Student: The target is an MPN domain-containing protein, with this sequence: MEITLLDSLKVSEVKLTYEPKVKVSERYKINSSKDCNYLLTLFCYDLSTIEYKESFKVMLLNNANKVLGVVNMSEGGTESAIVDIKQVAQACLLANATQAIISHNHPAGILTPSTYDDMTTEKIKKALALFDIKLMDHIIVSPERKSYYSYSDEGKL

The starting minibinder is: MSALEALYKYLREQGFDVKLARNENGRRVIVTPSGYKLQVAPAPEDLDGDDEDYENIEYILAVDNIFVPIPKGEEALKERALEIVKELESQ

Tutor: The structures here are modelled, so every effect on binding is a prediction rather than a measurement.

Student: Does the first step, Y54F with I60T and D64Y, improve binding to the target?

Tutor: No, it is predicted to be roughly neutral. Binder Phe54 still touches target Lys29 but loses the tyrosine's hydrogen bond to that backbone and its contact with Tyr28. Binder Thr60 gives up target Leu39, keeps Tyr28 and Phe43, and hydrogen-bonds to Tyr38, which may compensate. Binder position 64 makes no lasting contact either way. The starting design remains the template, the best design so far, on which each step is made.

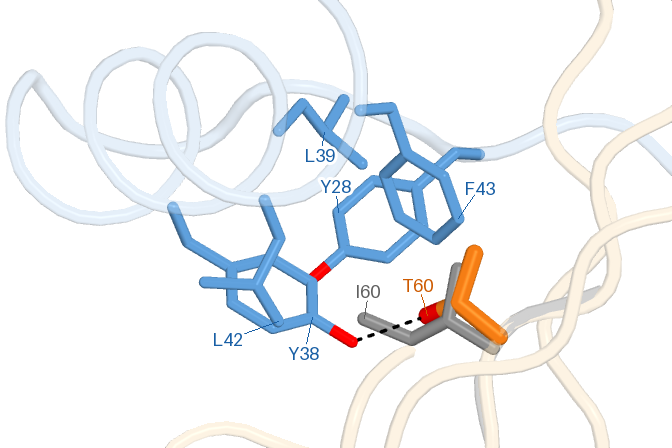
I60T is shown near target Tyr38, Leu39 and Phe43, with the old side chain gray, the new one orange and target residues blue. In every panel, a dashed line is a polar contact in that particular model; the text goes by what most predictions agree on, which may be fewer bonds.

Student: Do A43G, D64L and F67S favour or disfavour binding?

Tutor: They strongly disfavour predicted binding, leaving no reliable placement for the binder. In the template, binder Phe67 pairs its backbone with target Tyr28 and lies against Leu39, Phe43, Val67 and Val70. A small, polar serine probably cannot cover that hydrophobic patch. Binder positions 43 and 64 have little contact to lose, though their mutations may contribute.

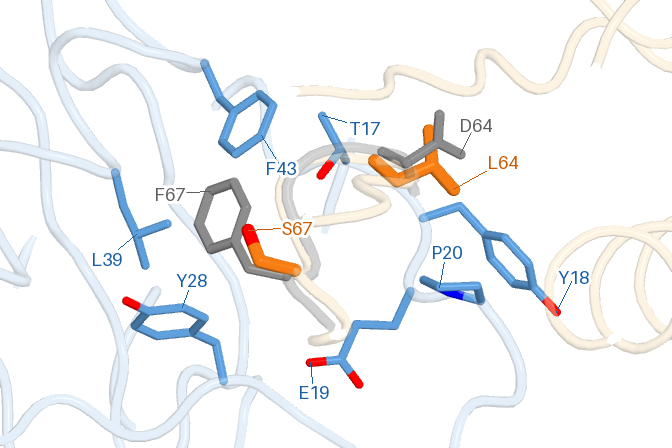
F67S and D64L are shown with target residues including Tyr18, Tyr28, Leu39 and Phe43.

Student: What do I57E, A62Q and F67H do to the interaction?

Tutor: They loosen the modelled interaction greatly, and no convincing complex emerges. Binder Ala62 and Phe67, on consecutive strands, both touch target Phe43 in the template, while Ile57 has no regular partner. Burying polar glutamine and histidine there is probably costly, but the effects cannot be separated.

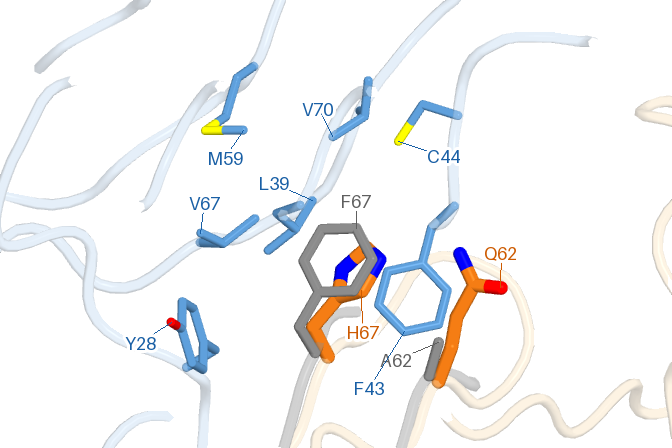
F67H and A62Q appear with target Tyr28, Leu39, Phe43 and Val70.

Student: Do N25L, A41L and V68K improve binding?

Tutor: No, predicted binding is far worse, with no dependable bound arrangement. In the template, binder loop residue Asn25 hydrogen-bonds to the target backbone at Cys44 and Leu47, and binder Ala41 sits against target Leu42 and Phe43. Leucine offers no side-chain hydrogen bonds at the first site and may crowd the second. Binder Val68 only grazes the target, but its mutation cannot be excluded as a cause.

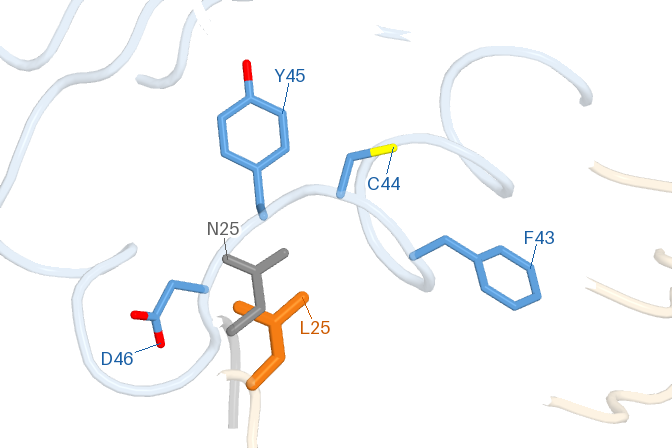
N25L is shown beside target Phe43, Cys44, Tyr45 and Asp46.

Student: Comment on whether E24K, G49L and N65T favour or disfavour binding.

Tutor: They favour predicted binding, and all three loop mutations enter the template. Where binder Asn65 simply touches target Val70, Thr65 also hydrogen-bonds to its backbone and contacts Gly69; threonine offers both a hydroxyl and a methyl group. Binder Lys24 meets target Ser48, and binder Leu49 just brushes target Asn31 and Asp35. Binder Asn25 shifts from target Cys44 toward Leu47 and Ser48. No single mutation can take the credit.

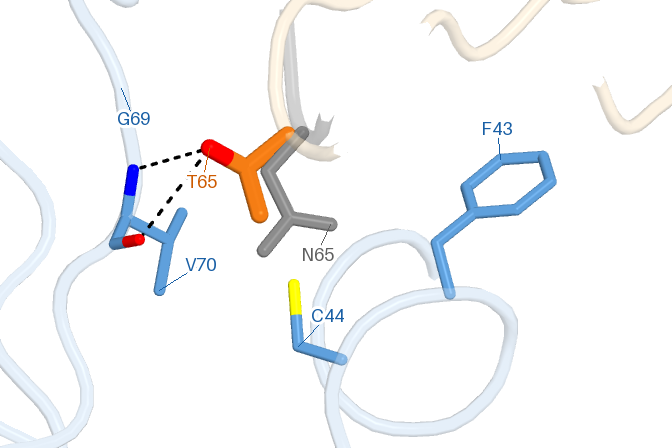
N65T is shown with target Phe43, Cys44, Gly69 and Val70.

Student: Say what Q39I does to the interaction.

Tutor: Nothing notable; the predicted interaction holds. At this binder strand position, glutamine and isoleucine both rest against target Phe43, so extra hydrophobicity apparently adds little. The template keeps Gln39.

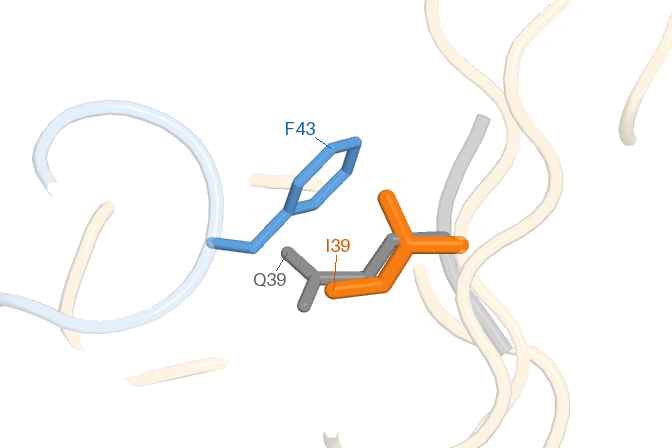
Q39I appears beside target Phe43.

Student: Does Y54F alone improve binding?

Tutor: No, it is computed to be about neutral and is not kept. The binder's ring still lies against target Tyr28 and Lys29 and now touches Asn31. The hydrogen bond to the Lys29 backbone disappears with the hydroxyl, suggesting that it is dispensable, as in the first step.

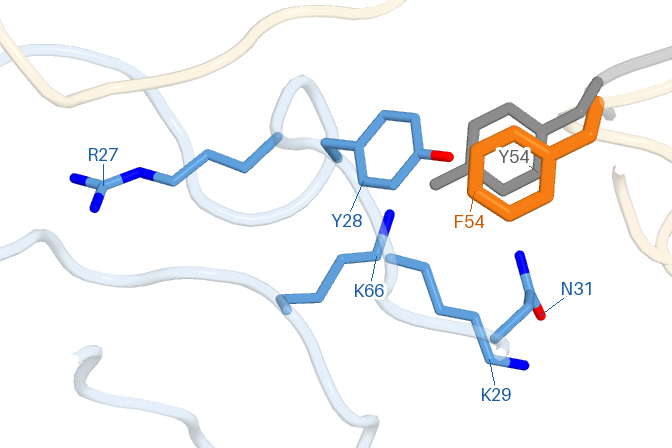
Y54F is shown with target Tyr28, Lys29 and Asn31.

Student: Does A41V favour or disfavour binding?

Tutor: It disfavours predicted binding. Binder Val41 touches target Leu42 and Phe43 just as alanine does, so its extra bulk finds no new partner. The strand probably lies too close to the target here to suit a branched side chain.

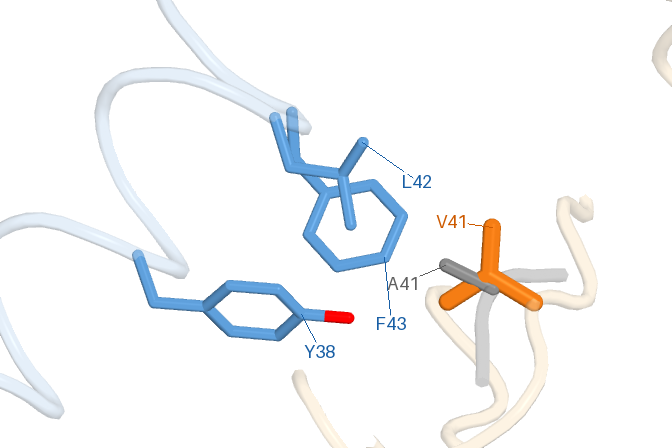
A41V appears with target Tyr38, Leu42 and Phe43.

Student: What does D51E do to the interaction?

Tutor: Very little, according to the prediction. Binder loop residue Asp51 forms a salt bridge with target Lys29, whereas the longer glutamate finds no stable partner. That bridge seems to contribute little, perhaps because water competes for the charges. Asp51 stays.

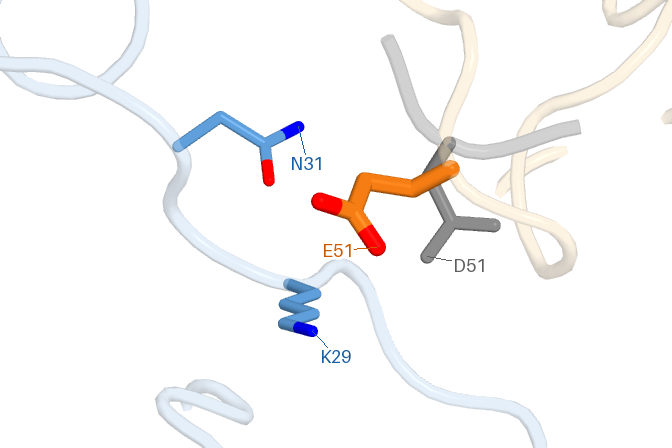
D51E is shown near target Lys29 and Asn31.

Student: Does L47A improve binding?

Tutor: No, modelled binding is about the same. Binder Leu47 leans on target Lys34 and Asp35, while alanine only skims the surface. New contacts from binder Pro44 to target Tyr28 and from binder Asp48 to target Asn31 may offset the loss. The template is unchanged.

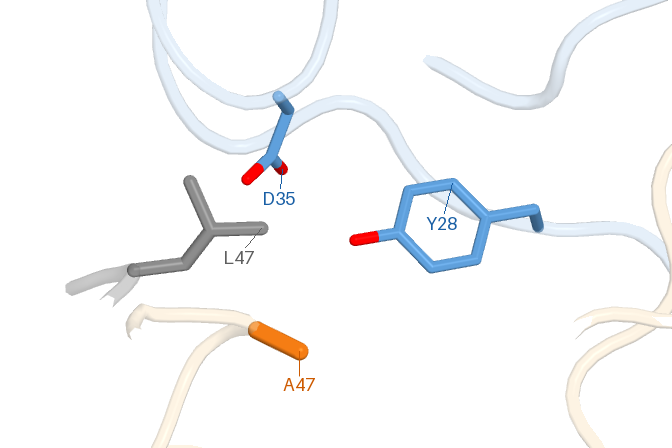
L47A is shown with target Tyr28 and Asp35, with the old binder laid onto the new pose.

Student: Comment on whether I60Q favours or disfavours binding.

Tutor: It disfavours predicted binding by a large margin. From its strand, binder Ile60 contacts target Tyr28, Leu39 and Phe43, and glutamine loses Leu39. Yet threonine also loses Leu39 and is tolerated in the first step, alongside other mutations. Perhaps a compact, branched side chain fits here, while a long, flexible amide sits poorly against the hydrophobic surface.

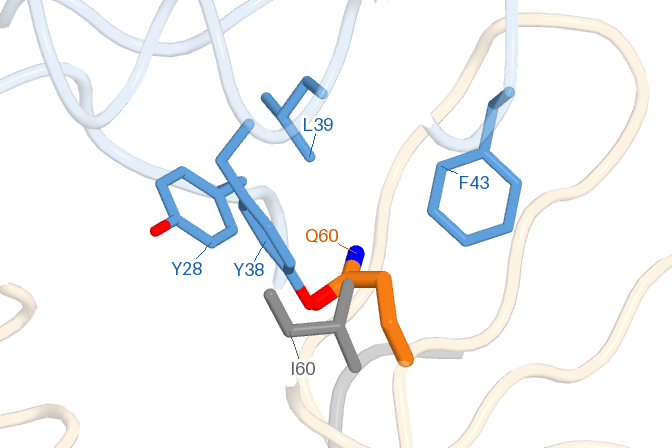
I60Q appears with target Tyr28, Tyr38, Leu39 and Phe43.

Student: Say what T32R does to the interaction.

Tutor: It tightens the predicted interaction, and Arg32 joins the template. Neither residue at this binder loop position makes a persistent target contact, so direct contacts do not explain the gain. Elsewhere, binder Asn25 trades its hydrogen bond to the backbone of target Ser48 for bonds at Thr41 and Tyr45, and binder Arg27 no longer sits near the like charge of target Arg145. The effect may be indirect.

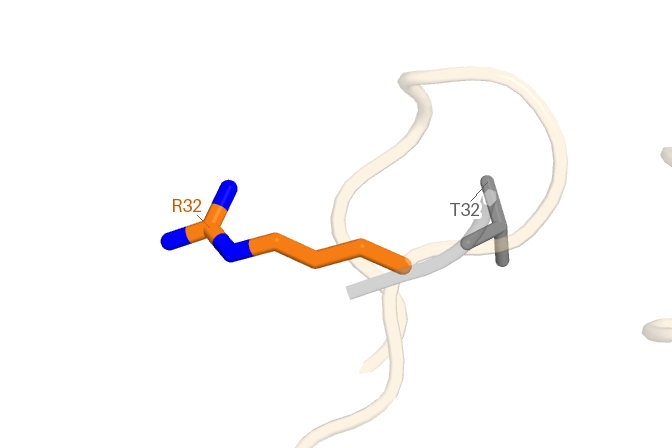
T32R is shown with no target residue close enough to draw.

Student: Do P44V, I60M and V63F improve binding?

Tutor: No, they make predicted binding much worse. Binder Pro44 rests on target Tyr38 and Leu42, and valine loses both. Binder Met60 keeps target Leu39 and Phe43 and adds Tyr28, while binder Phe63 reaches target Val22. Losing the proline's contacts and loop rigidity is a plausible cause, though it is not isolated.

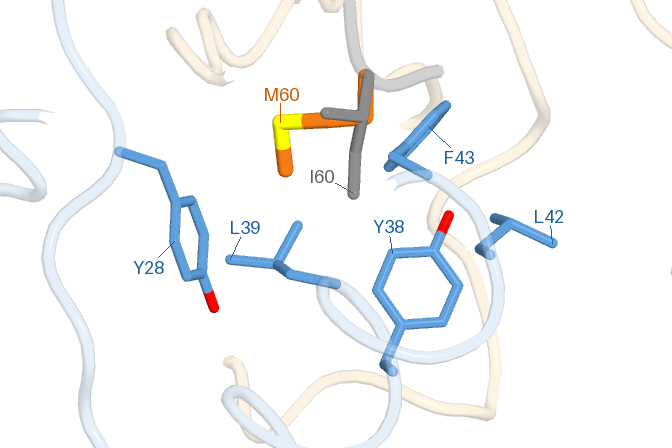
I60M is shown with target Tyr28, Leu39 and Phe43.

Student: Do P44F, Y54P and F67A favour or disfavour binding?

Tutor: They heavily disfavour it in the prediction, which yields no trustworthy complex. Alanine removes the binder ring that covers target Leu39, Phe43, Val67 and Val70. The binder also gives up Pro44 beside target Tyr38, and Tyr54 beside target Tyr28 and Lys29. Any of these losses could matter.

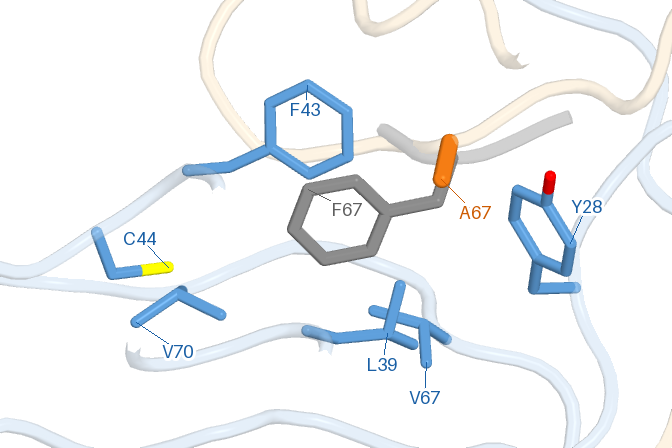
F67A appears with target Leu39, Phe43, Val67 and Val70.

Student: What does D48E do to the interaction?

Tutor: It loosens the computed interaction. Binder Asp48 has no regular partner, and the longer Glu48 reaches target Lys34 to form a salt bridge. However, binder Lys24 leaves target Ser48, and binder Asn25 loses its bonds to the target backbone at Tyr45 and Leu47, turning toward Arg145. The bridge may come at the expense of better contacts elsewhere.

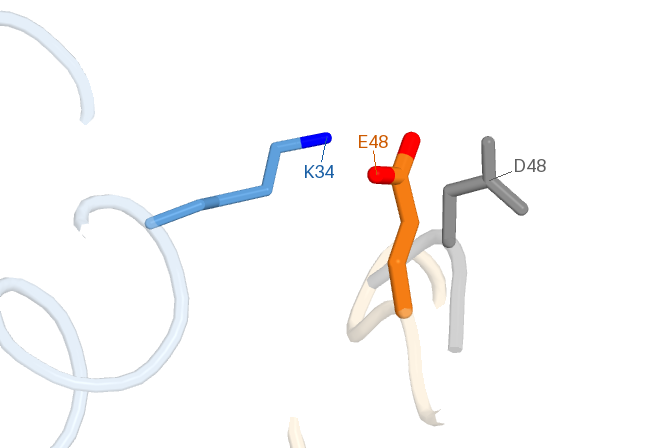
D48E is shown beside target Lys34.

Student: Do A21E, K24E and L88E improve binding?

Tutor: No, they are predicted to be roughly neutral, and the template stands. Binder Glu24 still touches target Leu47 and Ser48, though the backbone hydrogen bond to target Arg145 goes. Binder Glu88, on a helix, keeps contact with target Lys21, and binder position 21 remains unengaged. This suggests that a positive charge at binder position 24 is not essential.

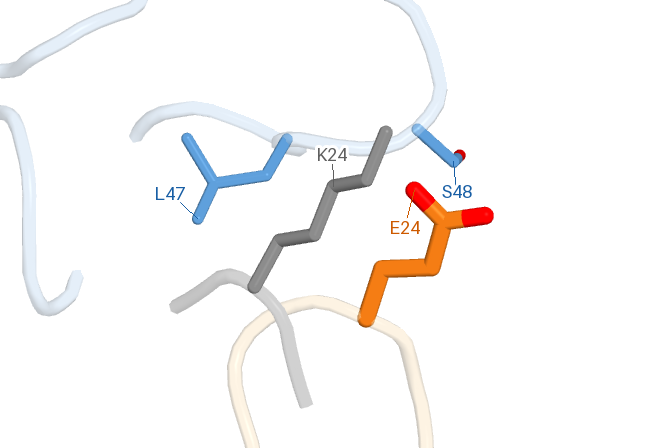
K24E appears with target Leu47 and Ser48.

Student: Comment on whether N25S, R28L and L47H favour or disfavour binding.

Tutor: They disfavour modelled binding. Binder Ser25 hydrogen-bonds to target Arg145 but lacks asparagine's bonds to the target backbone at Thr41, Tyr45 and Leu47. Binder Leu28 touches target Leu42 without arginine's bond to its backbone. Binder His47 gains a hydrogen bond to target Asp35 but loses Tyr38. The lost bonds to the target backbone are a likely cause, although no mutation is tested alone.

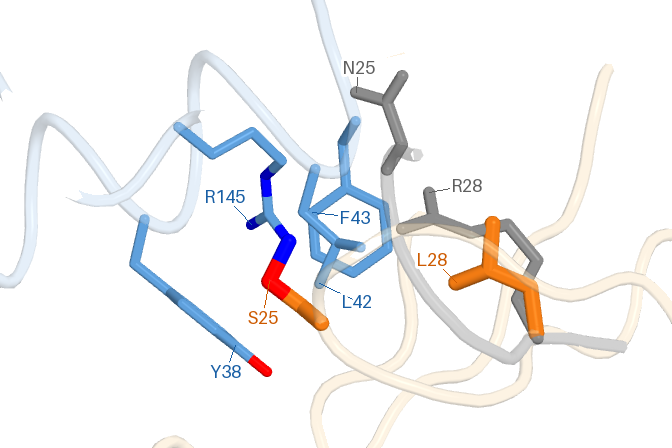
N25S and R28L are shown with target Tyr38, Leu42, Phe43 and Arg145, with the old binder laid onto the new pose.

Student: Which design is best overall?

Tutor: The template carrying E24K, T32R, G49L and N65T, which is predicted to bind far better than the start: MSALEALYKYLREQGFDVKLARNKNGRRVIVRPSGYKLQVAPAPEDLDLDDEDYENIEYILAVDTIFVPIPKGEEALKERALEIVKELESQ

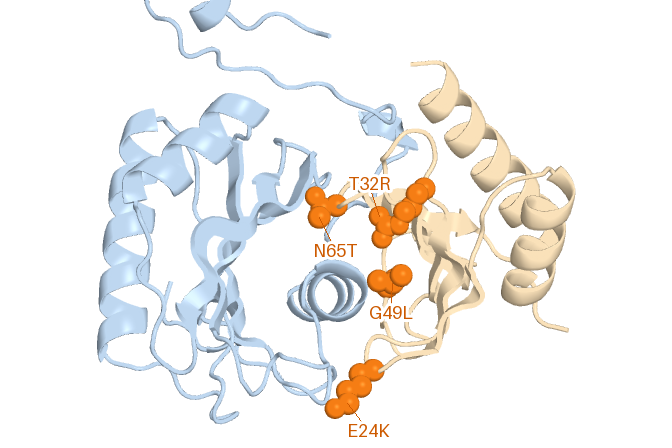
The whole final complex has the target pale blue and the binder pale orange, with side chains that differ from the start as orange spheres.

Student: What does this target want from a binder?

Tutor: The predictions favour close hydrophobic cover of target Leu39, Phe43 and Val70. On the binder, that means a compact, branched Ile60, a small Ala41, and probably Ala62 and an aromatic Phe67. Every step replacing Phe67 fares far worse, though always with other mutations present.

Around that patch, they favour hydrogen bonds to the target backbone, supplied by binder Asn25, Arg28 and Thr65, with binder Pro44 against target Tyr38 and Leu42. The evidence for these also comes from combined mutations. Binder Arg32 helps on its own, for no clear reason.

Binder positions 24, 39, 47, 51 and 88 each tolerate a substitution, as does position 54 when it keeps a ring. The predictions argue against extra bulk at 41, glutamine at 60, small or polar residues at 67, and adding a salt bridge while losing bonds to the target backbone.